# Reshaping a minibinder for GTP cyclohydrolase 1 type 2 homolog

The target is GTP cyclohydrolase 1 type 2 homolog from Bacteroidales.

Target sequence: MKIKQIVSALERFAPLPLQDGFDNAGLQIGLTEAEATGALLCLDVTEAVLDEAIALGYNLVISHHPLIFKGYKSITGKDYVERCILKAIKNDIVIYSAHTNLDNAYGGVNYKIAEKIGLKNLQVLEPKENSLQDDLTQAGAGMVGELDEPETELEFLKRIKKTFEVGCVRHNRLTGREIQKVSLCGGAGAFLLPQAIRAGADVFITGEIKYHDYFGHEGDILMAEIGHYESEQYTKEIFYSIIRDLFPNFALQSSKINTNPIKYL

Starting minibinder sequence: GEEEIRRALEEQVEEAKKNTPESKEAVKRFVERLKEKYGGDKEKVIEILKRLIKLFLKEGVPMYYGLKLRFVIEDIREQ

The predicted pose of the binder on its target:
């Protein structure tokens, strides 16, 4: 089986045109005509993840975050990205990333987060223009949905902390209202706060919220920051499910390395 | 008719909520029966599948089921 068959399956699920304009989703390194020996799934490509792939004998690494975001005039190992590029090439490892195209895809990152929280009545917070013509392919940024039963703000935040294995949940002042309508965006989704407010959400959850983004919303909406890695960690389950379903005998493994660069005391 | 379709969709939602190996086979069989009954009208089949996906989203059905239907619709359109 060729690597291109696996890449095509991922692109059917999360077409590259769904990515945001700044993004560099897709093939990062390598030739997809090569025969696939196995795939390793991760959030971020690091040297340790590549060493894991080498040890397994796998020649495909699939990540959520692209390894390469900018053009390079030289590749001489100056930073971790360049060292990863060199290691992948020297070991004939193909690197593919499904990034904001997967964030925006039906059944993608934000749908997975909503599933982990237990939400119904799912709608994207910011539809992409092409998705408005077809309910089937409701693509776009963020998510809003509803819990079966309301929870207190503290019960909800504690449950989210456990569900996403969060070291510390940062949040604004409690509103004093129960949570039933939940809005979310994995990763750095604070830009969707206006859409979450317009949707009437009781809470907005994302991976990163800047200090000044909290200002001006006291009493209007609960805002919670759960960590970039933590919010997206279940993305590997999306990759796993797609590939295992289509290629049940293919060598496939989620990386055992925790690549979260952030620690809590 | 329309009442028969609506009842069939409700039954599929309830089965998909169970999320068992049998549930996964049931959605595949539903698609095959739908194609047998309405396959001469691709737009009708697509319409019915879209309605079911919308109900799955409403009821919080695991994404496996909606994704399968999405791929069926894409296959029909490529033909």
């Amino acid at each position: 089986m060729k690597i291109k068959q696996i890449v095509s399956a991922l692109e059917r699920f999360a077409p590259l045109p769904l990515q945001d304009g700044f993004d560099n989703a897709g093939l990062q390194i390598g030739l997809t005509e090569a025969e696939a020996t196995g795939a390793l799934l991760c959030l971020d490509v690091t040297e340790a993840v590549l060493d894991e792939a080498i040890a397994l004998g796998y020649n495909l690494v699939i990540s959520h975050h692209p390894l390469i975001f900018k053009g390079y005039k030289s590749i001489t190992g100056k930073d971790y990205v360049e060292r990863c590029i060199l290691k992948a090439i020297k070991n004939d490892i193909v690197i593919y990333s499904a990034h904001t195209n997967l964030d925006n895809a039906y059944g993608g990152v934000n749908y997975k987060i909503a599933e982990k929280i237990g939400l119904k009545n799912l709608q994207v917070l910011e539809p992409k223009e092409n998705s408005l013509q077809d309910d089937l392919t409701q693509a776009g940024a963020g998510m809003v949905g509803e819990l079966d039963e309301p929870e207190t703000e503290l019960e909800f935040l504690k449950r989210i902390k456990k569900t996403f294995e969060v070291g510390c949940v940062r949040h604004n002042r409690l509103t004093g209202r129960e949570i039933q309508k939940v809005s979310l965006c994995g990763g750095a989704g604070a830009f969707l706060l206006p859409q979450a407010i317009r949707a009437g959400a009781d809470v907005f959850i994302t991976g990163e919220i800047k200090y000044h983004d909290y200002f001006g919303h006291e009493g209007d909406i609960l805002m919670a920051e759960i960590g970039h890695y933590e919010s997206e960690q279940y993305t590997k389950e999306i990759f796993y499910s797609i590939i295992r379903d289509l290629f049940p005998n293919f060598a496939l493994q989620s990386s055992k390395i925790n690549t979260n660069p952030i620690k809590y005391l | 008719g329309e009442e028969e379709i609506r009842r069939a969709l409700e039954e599929q939602v309830e089965e998909a909520k169970k999320n068992t190996p049998e549930s996964k086979e049931a959605v595949k069989r539903f698609v095959e029966r739908l194609k047998e009954k309405y396959g001469g009208d691709k737009e009708k089949v697509i319409e019915i599948l879209k309605r079911l996906i919308k109900l799955f989203l409403k009821e919080g059905v695991p994404m496996y089921y909606g994704l399968k239907l999405r791929f069926v619709i894409e296959d029909i359109r490529e033909q």

All structures and binding changes described here are computed predictions, not experimental measurements.

1. Q: What does L57→N do in helix 3 of the binder? A: Predicted binding is much stronger. Leucine rests against the target's Y106, Y111 and L122 and shares a backbone hydrogen bond with N121. Asparagine keeps that bond and gives up the tyrosines, settling against N121 and L122 and hydrogen bonding to the L122 backbone. A small amide seems well suited to this loop's polar backbone. Elsewhere, binder K17 no longer sits near the like-charged target K120, and binder K58 loses its backbone bond to N121. This variant becomes the working design.

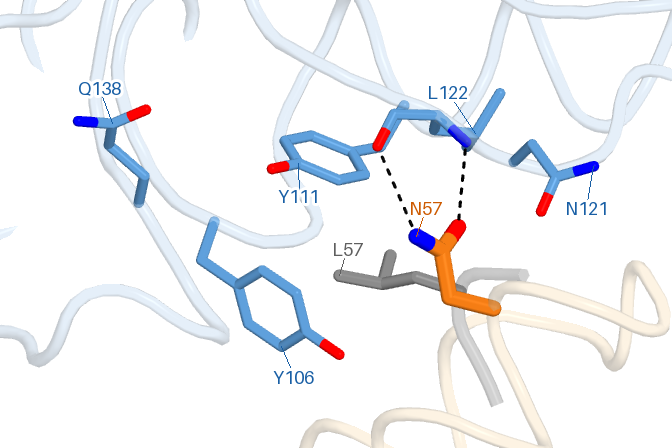
L57→N beside target Y106, Y111, N121 and L122, with the old side chain in gray, the new one in orange and target residues in blue. The close-ups each come from a single predicted structure, whose polar contacts are dashed; some don't hold up in repeat predictions, and the text doesn't count them.

2. Q: How do I53→L in helix 3 and D75→W in helix 4 fare together? A: The pair is predicted to be neutral and is not kept. Either residue at 53 touches target T137. Tryptophan gives up D75's salt bridge to target R12 without finding a lasting partner, and binder F71 loses its backbone hydrogen bond to R12. Binder E74 still pairs with that arginine, which may soften the loss.

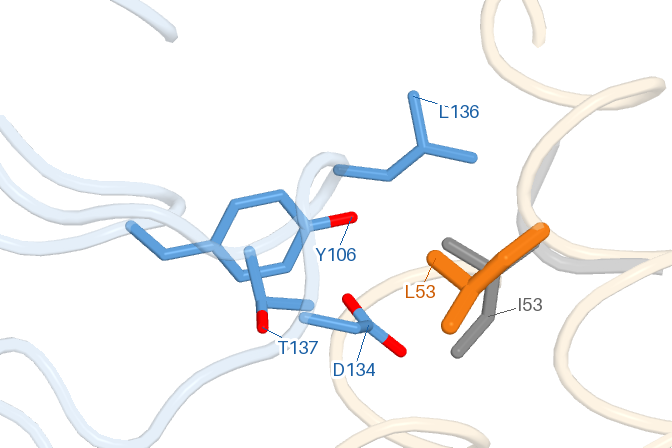
I53→L with target Y106, D134, L136 and T137.

3. Q: What about K58→D in helix 3 with P62→M in the following loop? A: This variant comes out far behind in the prediction and is dropped. Both original residues only graze the target. D58 gains a backbone hydrogen bond with target N121, and M62 reaches target Y106 and Y111. However, binder N57 loses its close fit against N121 and L122, and binder M63 loses its backbone bond to target E115. The new contacts may displace more useful ones, though neither swap can be blamed alone.

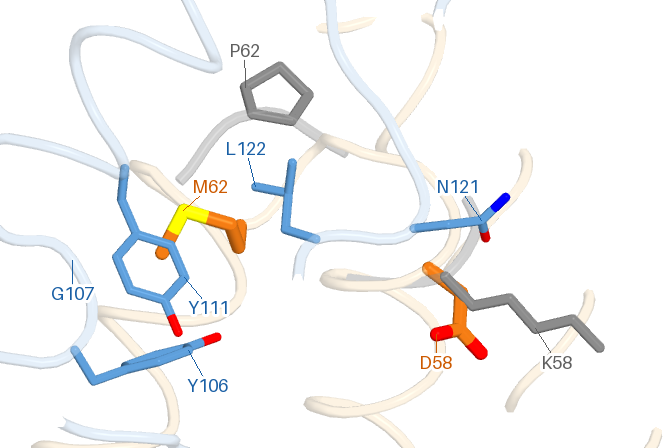
P62→M and K58→D near target Y106, Y111, N121 and L122, with the old binder laid onto the new pose.

4. Q: Does E47→S in helix 3 change anything? A: Predicted binding stays about the same. Neither glutamate nor serine holds a contact with the target, which probably explains the indifference. The working design keeps E47.

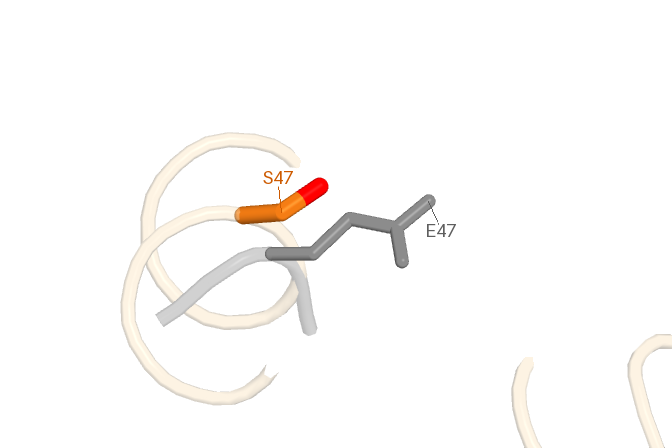
E47→S, with no target residue close enough to draw.

5. Q: What happens with E74→N in helix 4? A: The swap is predicted to impair binding, so E74 stays. Glutamate forms a salt bridge with target R12, whereas the shorter, uncharged asparagine only brushes it. Losing the charge pair is the likely cost.

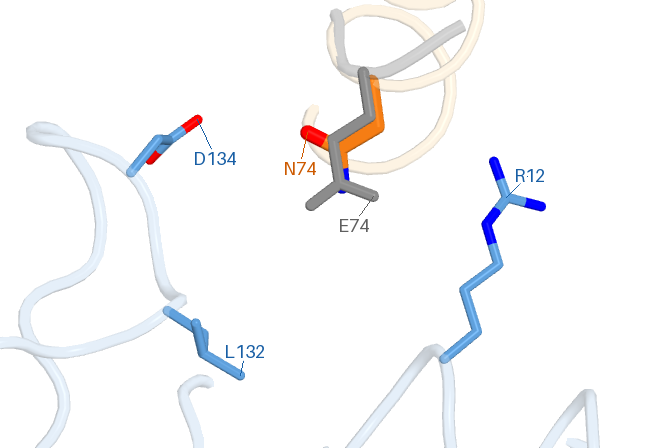
E74→N with target R12, L132 and D134.

6. Q: How does the binder respond to N19→D in a loop plus L67→Y in helix 4? A: The variant comes out ahead in the prediction, and both swaps join the working design. Position 19 has no lasting target contact in either form. Tyrosine at 67 keeps leucine's contacts with target F13 and Y106 and adds a hydrogen bond to S241. That makes it the more plausible contributor, but the two swaps are not tested separately.

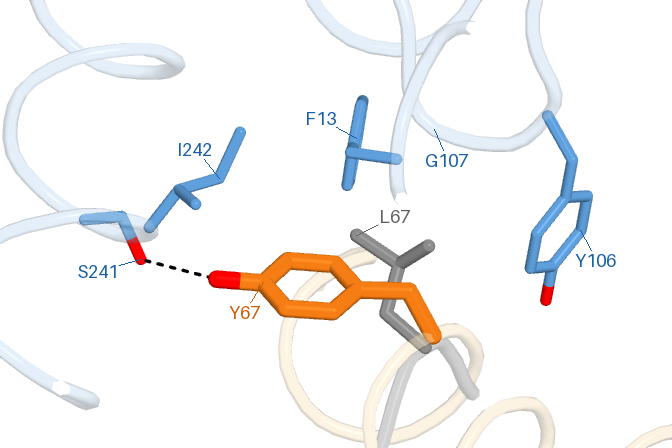
L67→Y among target F13, Y106, S241 and I242.

7. Q: What is the effect of N57→A? A: Predicted binding is much weaker, and N57 stays. Alanine retains the backbone bond with target N121 but loses asparagine's snug contacts and its hydrogen bond to the L122 backbone. Binder K17 again sits near target K120, K58 regains its bond to N121, and binder M63 trades target Y106 for I238. Since leucine and alanine both trail asparagine, the amide probably matters more than simply having a smaller side chain.

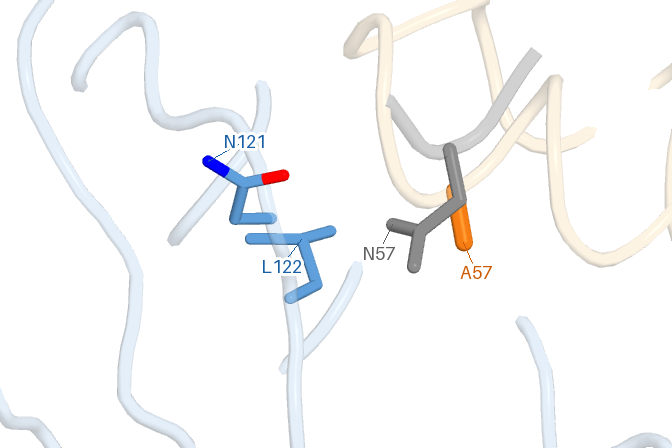
N57→A beside target N121 and L122.

8. Q: And G66→A, in helix 4? A: The swap is predicted to be neutral. Glycine hardly reaches target Y106, while alanine's methyl group rests against it. That small extra contact apparently adds little, and G66 is retained.

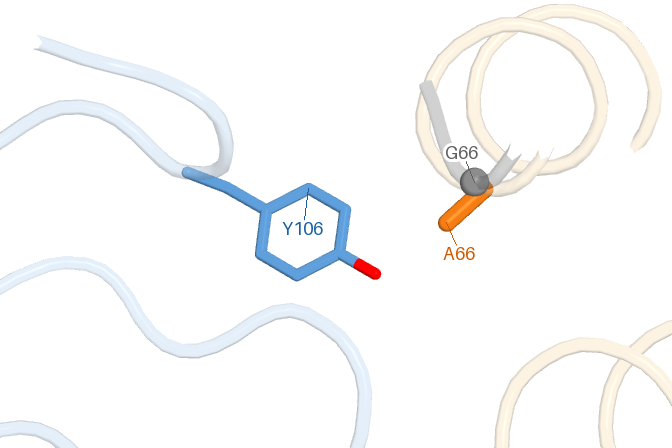
G66→A next to target Y106.

9. Q: Where does Y67→W leave the design? A: It is predicted to improve binding and is carried forward. Tryptophan gives up the hydrogen bond to target S241, but lies against S241, I242 and D245 as well as the existing partners F13 and Y106. Covering more of this surface with a broad ring appears to be worth more than tyrosine's hydrogen bond.

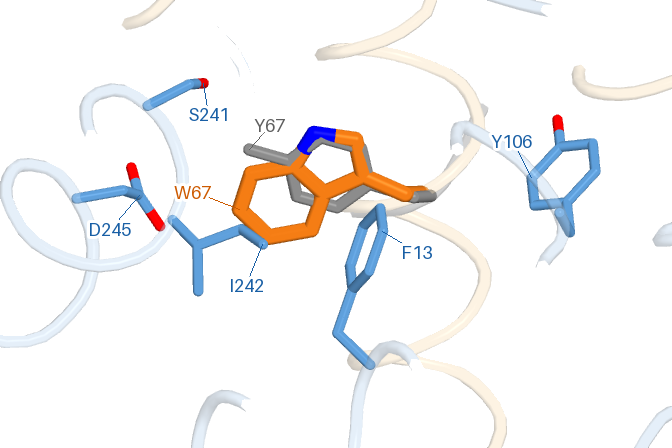
Y67→W among target F13, Y106, S241, I242 and D245.

10. Q: What does K58→R do? A: The variant comes out level in the prediction, so K58 remains. Lysine and arginine are both long and positively charged, and both merely skim target K120 and N121.

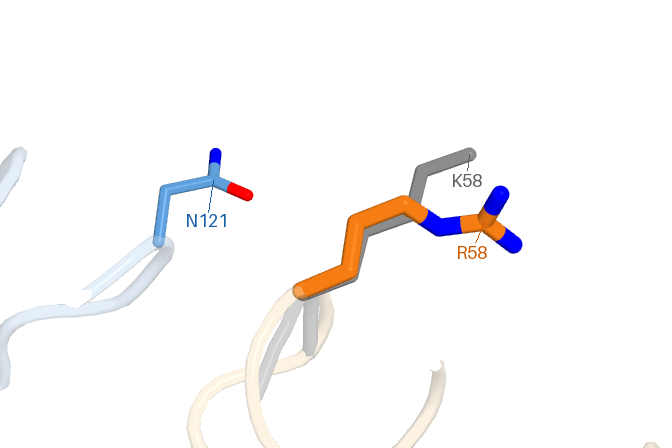
K58→R near target N121.

11. Q: How does the charge reversal K54→E in helix 3 fare? A: Predicted binding is essentially unchanged. Lysine leans on target L136, and glutamate makes no lasting contact, which suggests that this interaction contributes little. The swap is not adopted.

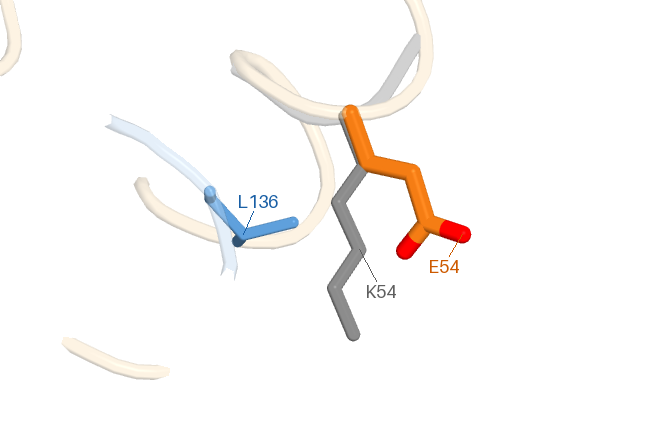
K54→E near target L136.

12. Q: What follows from M63→L in helix 4? A: It is predicted to be neutral, and M63 stays. Methionine lies against target Y106, G107 and Y111, while leucine touches Y111, K112 and E115. Both keep the backbone hydrogen bond to E115, so the two hydrophobic side chains seem to offer comparable fits around Y111.

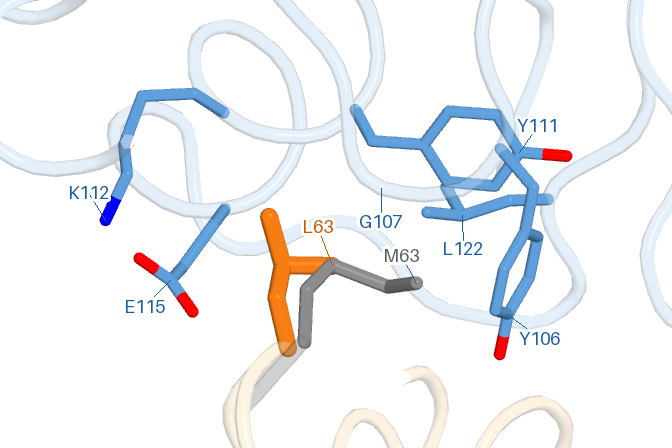
M63→L with target Y106, G107, Y111, K112 and E115.

13. Q: What if helix 4 takes Y64→L and G66→V together? A: The pair is predicted to be strongly deleterious and is discarded. Y64 touches and hydrogen bonds to target D245, whereas leucine has no hydroxyl and only grazes S241. V66 gains contact with target Y106, but binder W67 loses it, and binder K28 loses its salt bridge to D245. The cause could be lost polar contacts, crowding by the branched valine, or both.

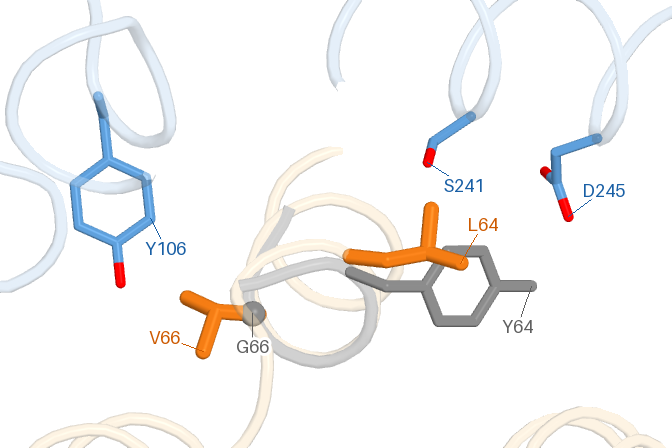
Y64→L and G66→V with target Y106, S241 and D245.

14. Q: How does R77→Q in helix 4 compare? A: Predicted binding is about the same, and R77 is kept. Glutamine loses the salt bridge to target D134, and binder W67 slips off target S241. The contacts alone do not explain why this salt bridge is dispensable when E74's seems to matter.

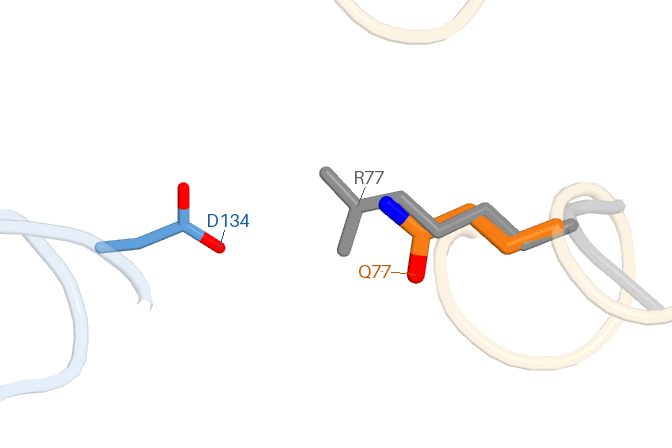
R77→Q near target D134.

15. Q: What does the charge reversal E74→R do? A: It comes out behind in the prediction, so E74 stays. Arginine replaces the salt bridge to target R12 with hydrogen bonds to the backbones of R12 and Q133. Its neighbors rearrange too: binder K50 and R77 gain salt bridges to target D135, while binder R70 loses its bond to the R12 backbone. With asparagine also falling short, a negative charge facing R12 looks like the useful feature.

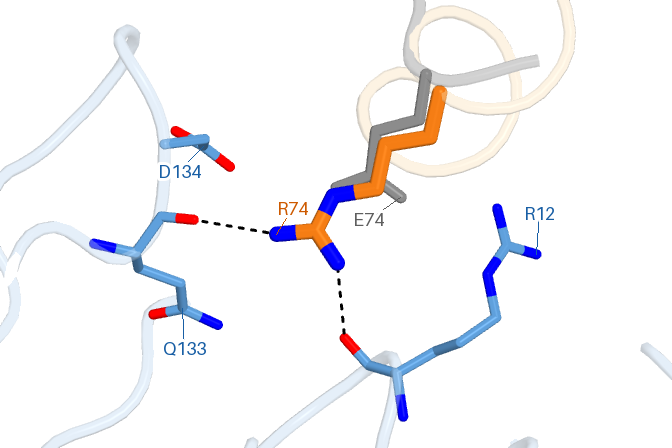
E74→R with target R12, Q133 and D134.

16. Q: What about N57→G? A: Predicted binding is weaker, and the working design keeps N57. Glycine preserves the backbone bond with target N121 but has no side chain to nestle against the loop or bond to L122. Binder K28 also loses its salt bridge to target D245. The result again points to the value of the amide.

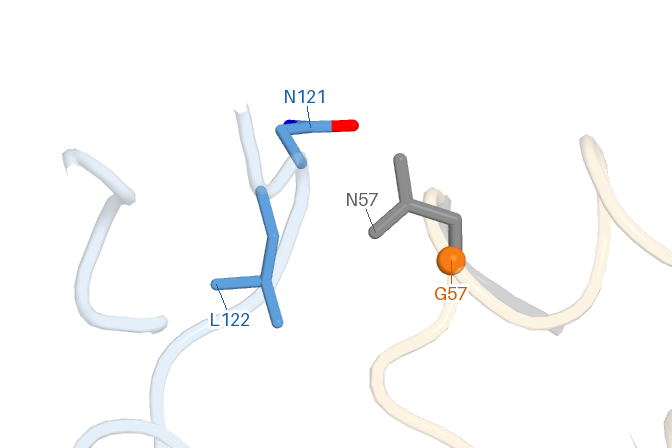
N57→G beside target N121 and L122.

17. Q: How does F71→H in helix 4 turn out? A: The swap is predicted to impair binding and is not kept. Phenylalanine contacts target R12, F13 and L246 and makes a backbone hydrogen bond to R12. Histidine still touches R12 but loses the rest, and binder R70 loses its bond to the R12 backbone while gaining contact with target Y106. A smaller, more polar ring probably suits the hydrophobic F13 and L246 less well.

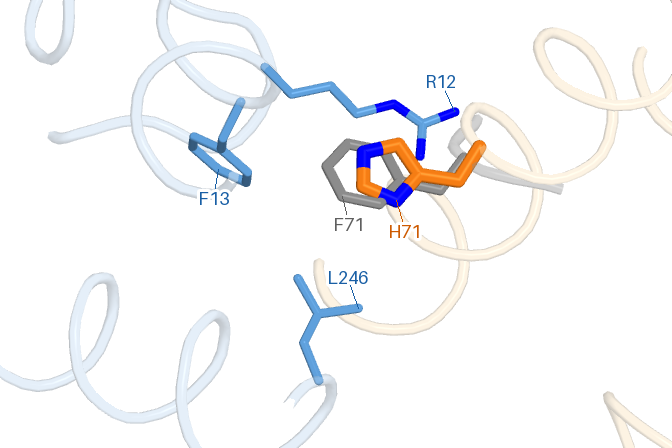
F71→H among target R12, F13 and L246.

The best design overall is variant 9, which carries N19→D, L57→N and L67→W relative to the start. Its predicted binding is much stronger than the starting design's, and its interface is modelled with confidence.

Final sequence: GEEEIRRALEEQVEEAKKDTPESKEAVKRFVERLKEKYGGDKEKVIEILKRLIKLFNKEGVPMYYGWKLRFVIEDIREQ

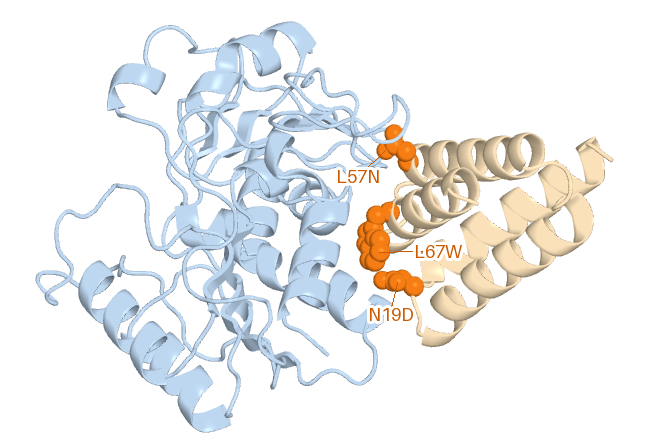
The whole final complex, with the target in pale blue, the binder in pale orange and the side chains that differ from the start as orange spheres.

For this target, the predictions favor an asparagine at binder position 57, where an amide can reach the backbone of target L122. Along helix 4 they favor large aromatic side chains: tryptophan at 67, spanning target F13, Y106 and the helix around I242, and phenylalanine at 71, against F13 and L246. They also favor a negative charge at 74, opposite target R12. Binder Y64, which bonds to target D245, is sensible to keep, although its contribution is never isolated. Positions 47, 54, 63 and 77 tolerate the swaps tried.

The changes to avoid, according to the predictions, are leucine, alanine or glycine at 57, histidine at 71, and removing or reversing the charge at 74. The combinations K58→D with P62→M and Y64→L with G66→V are also disfavored. Each adds contact with target Y106 while disturbing existing interactions, so any new contact should be weighed against what its neighbors lose.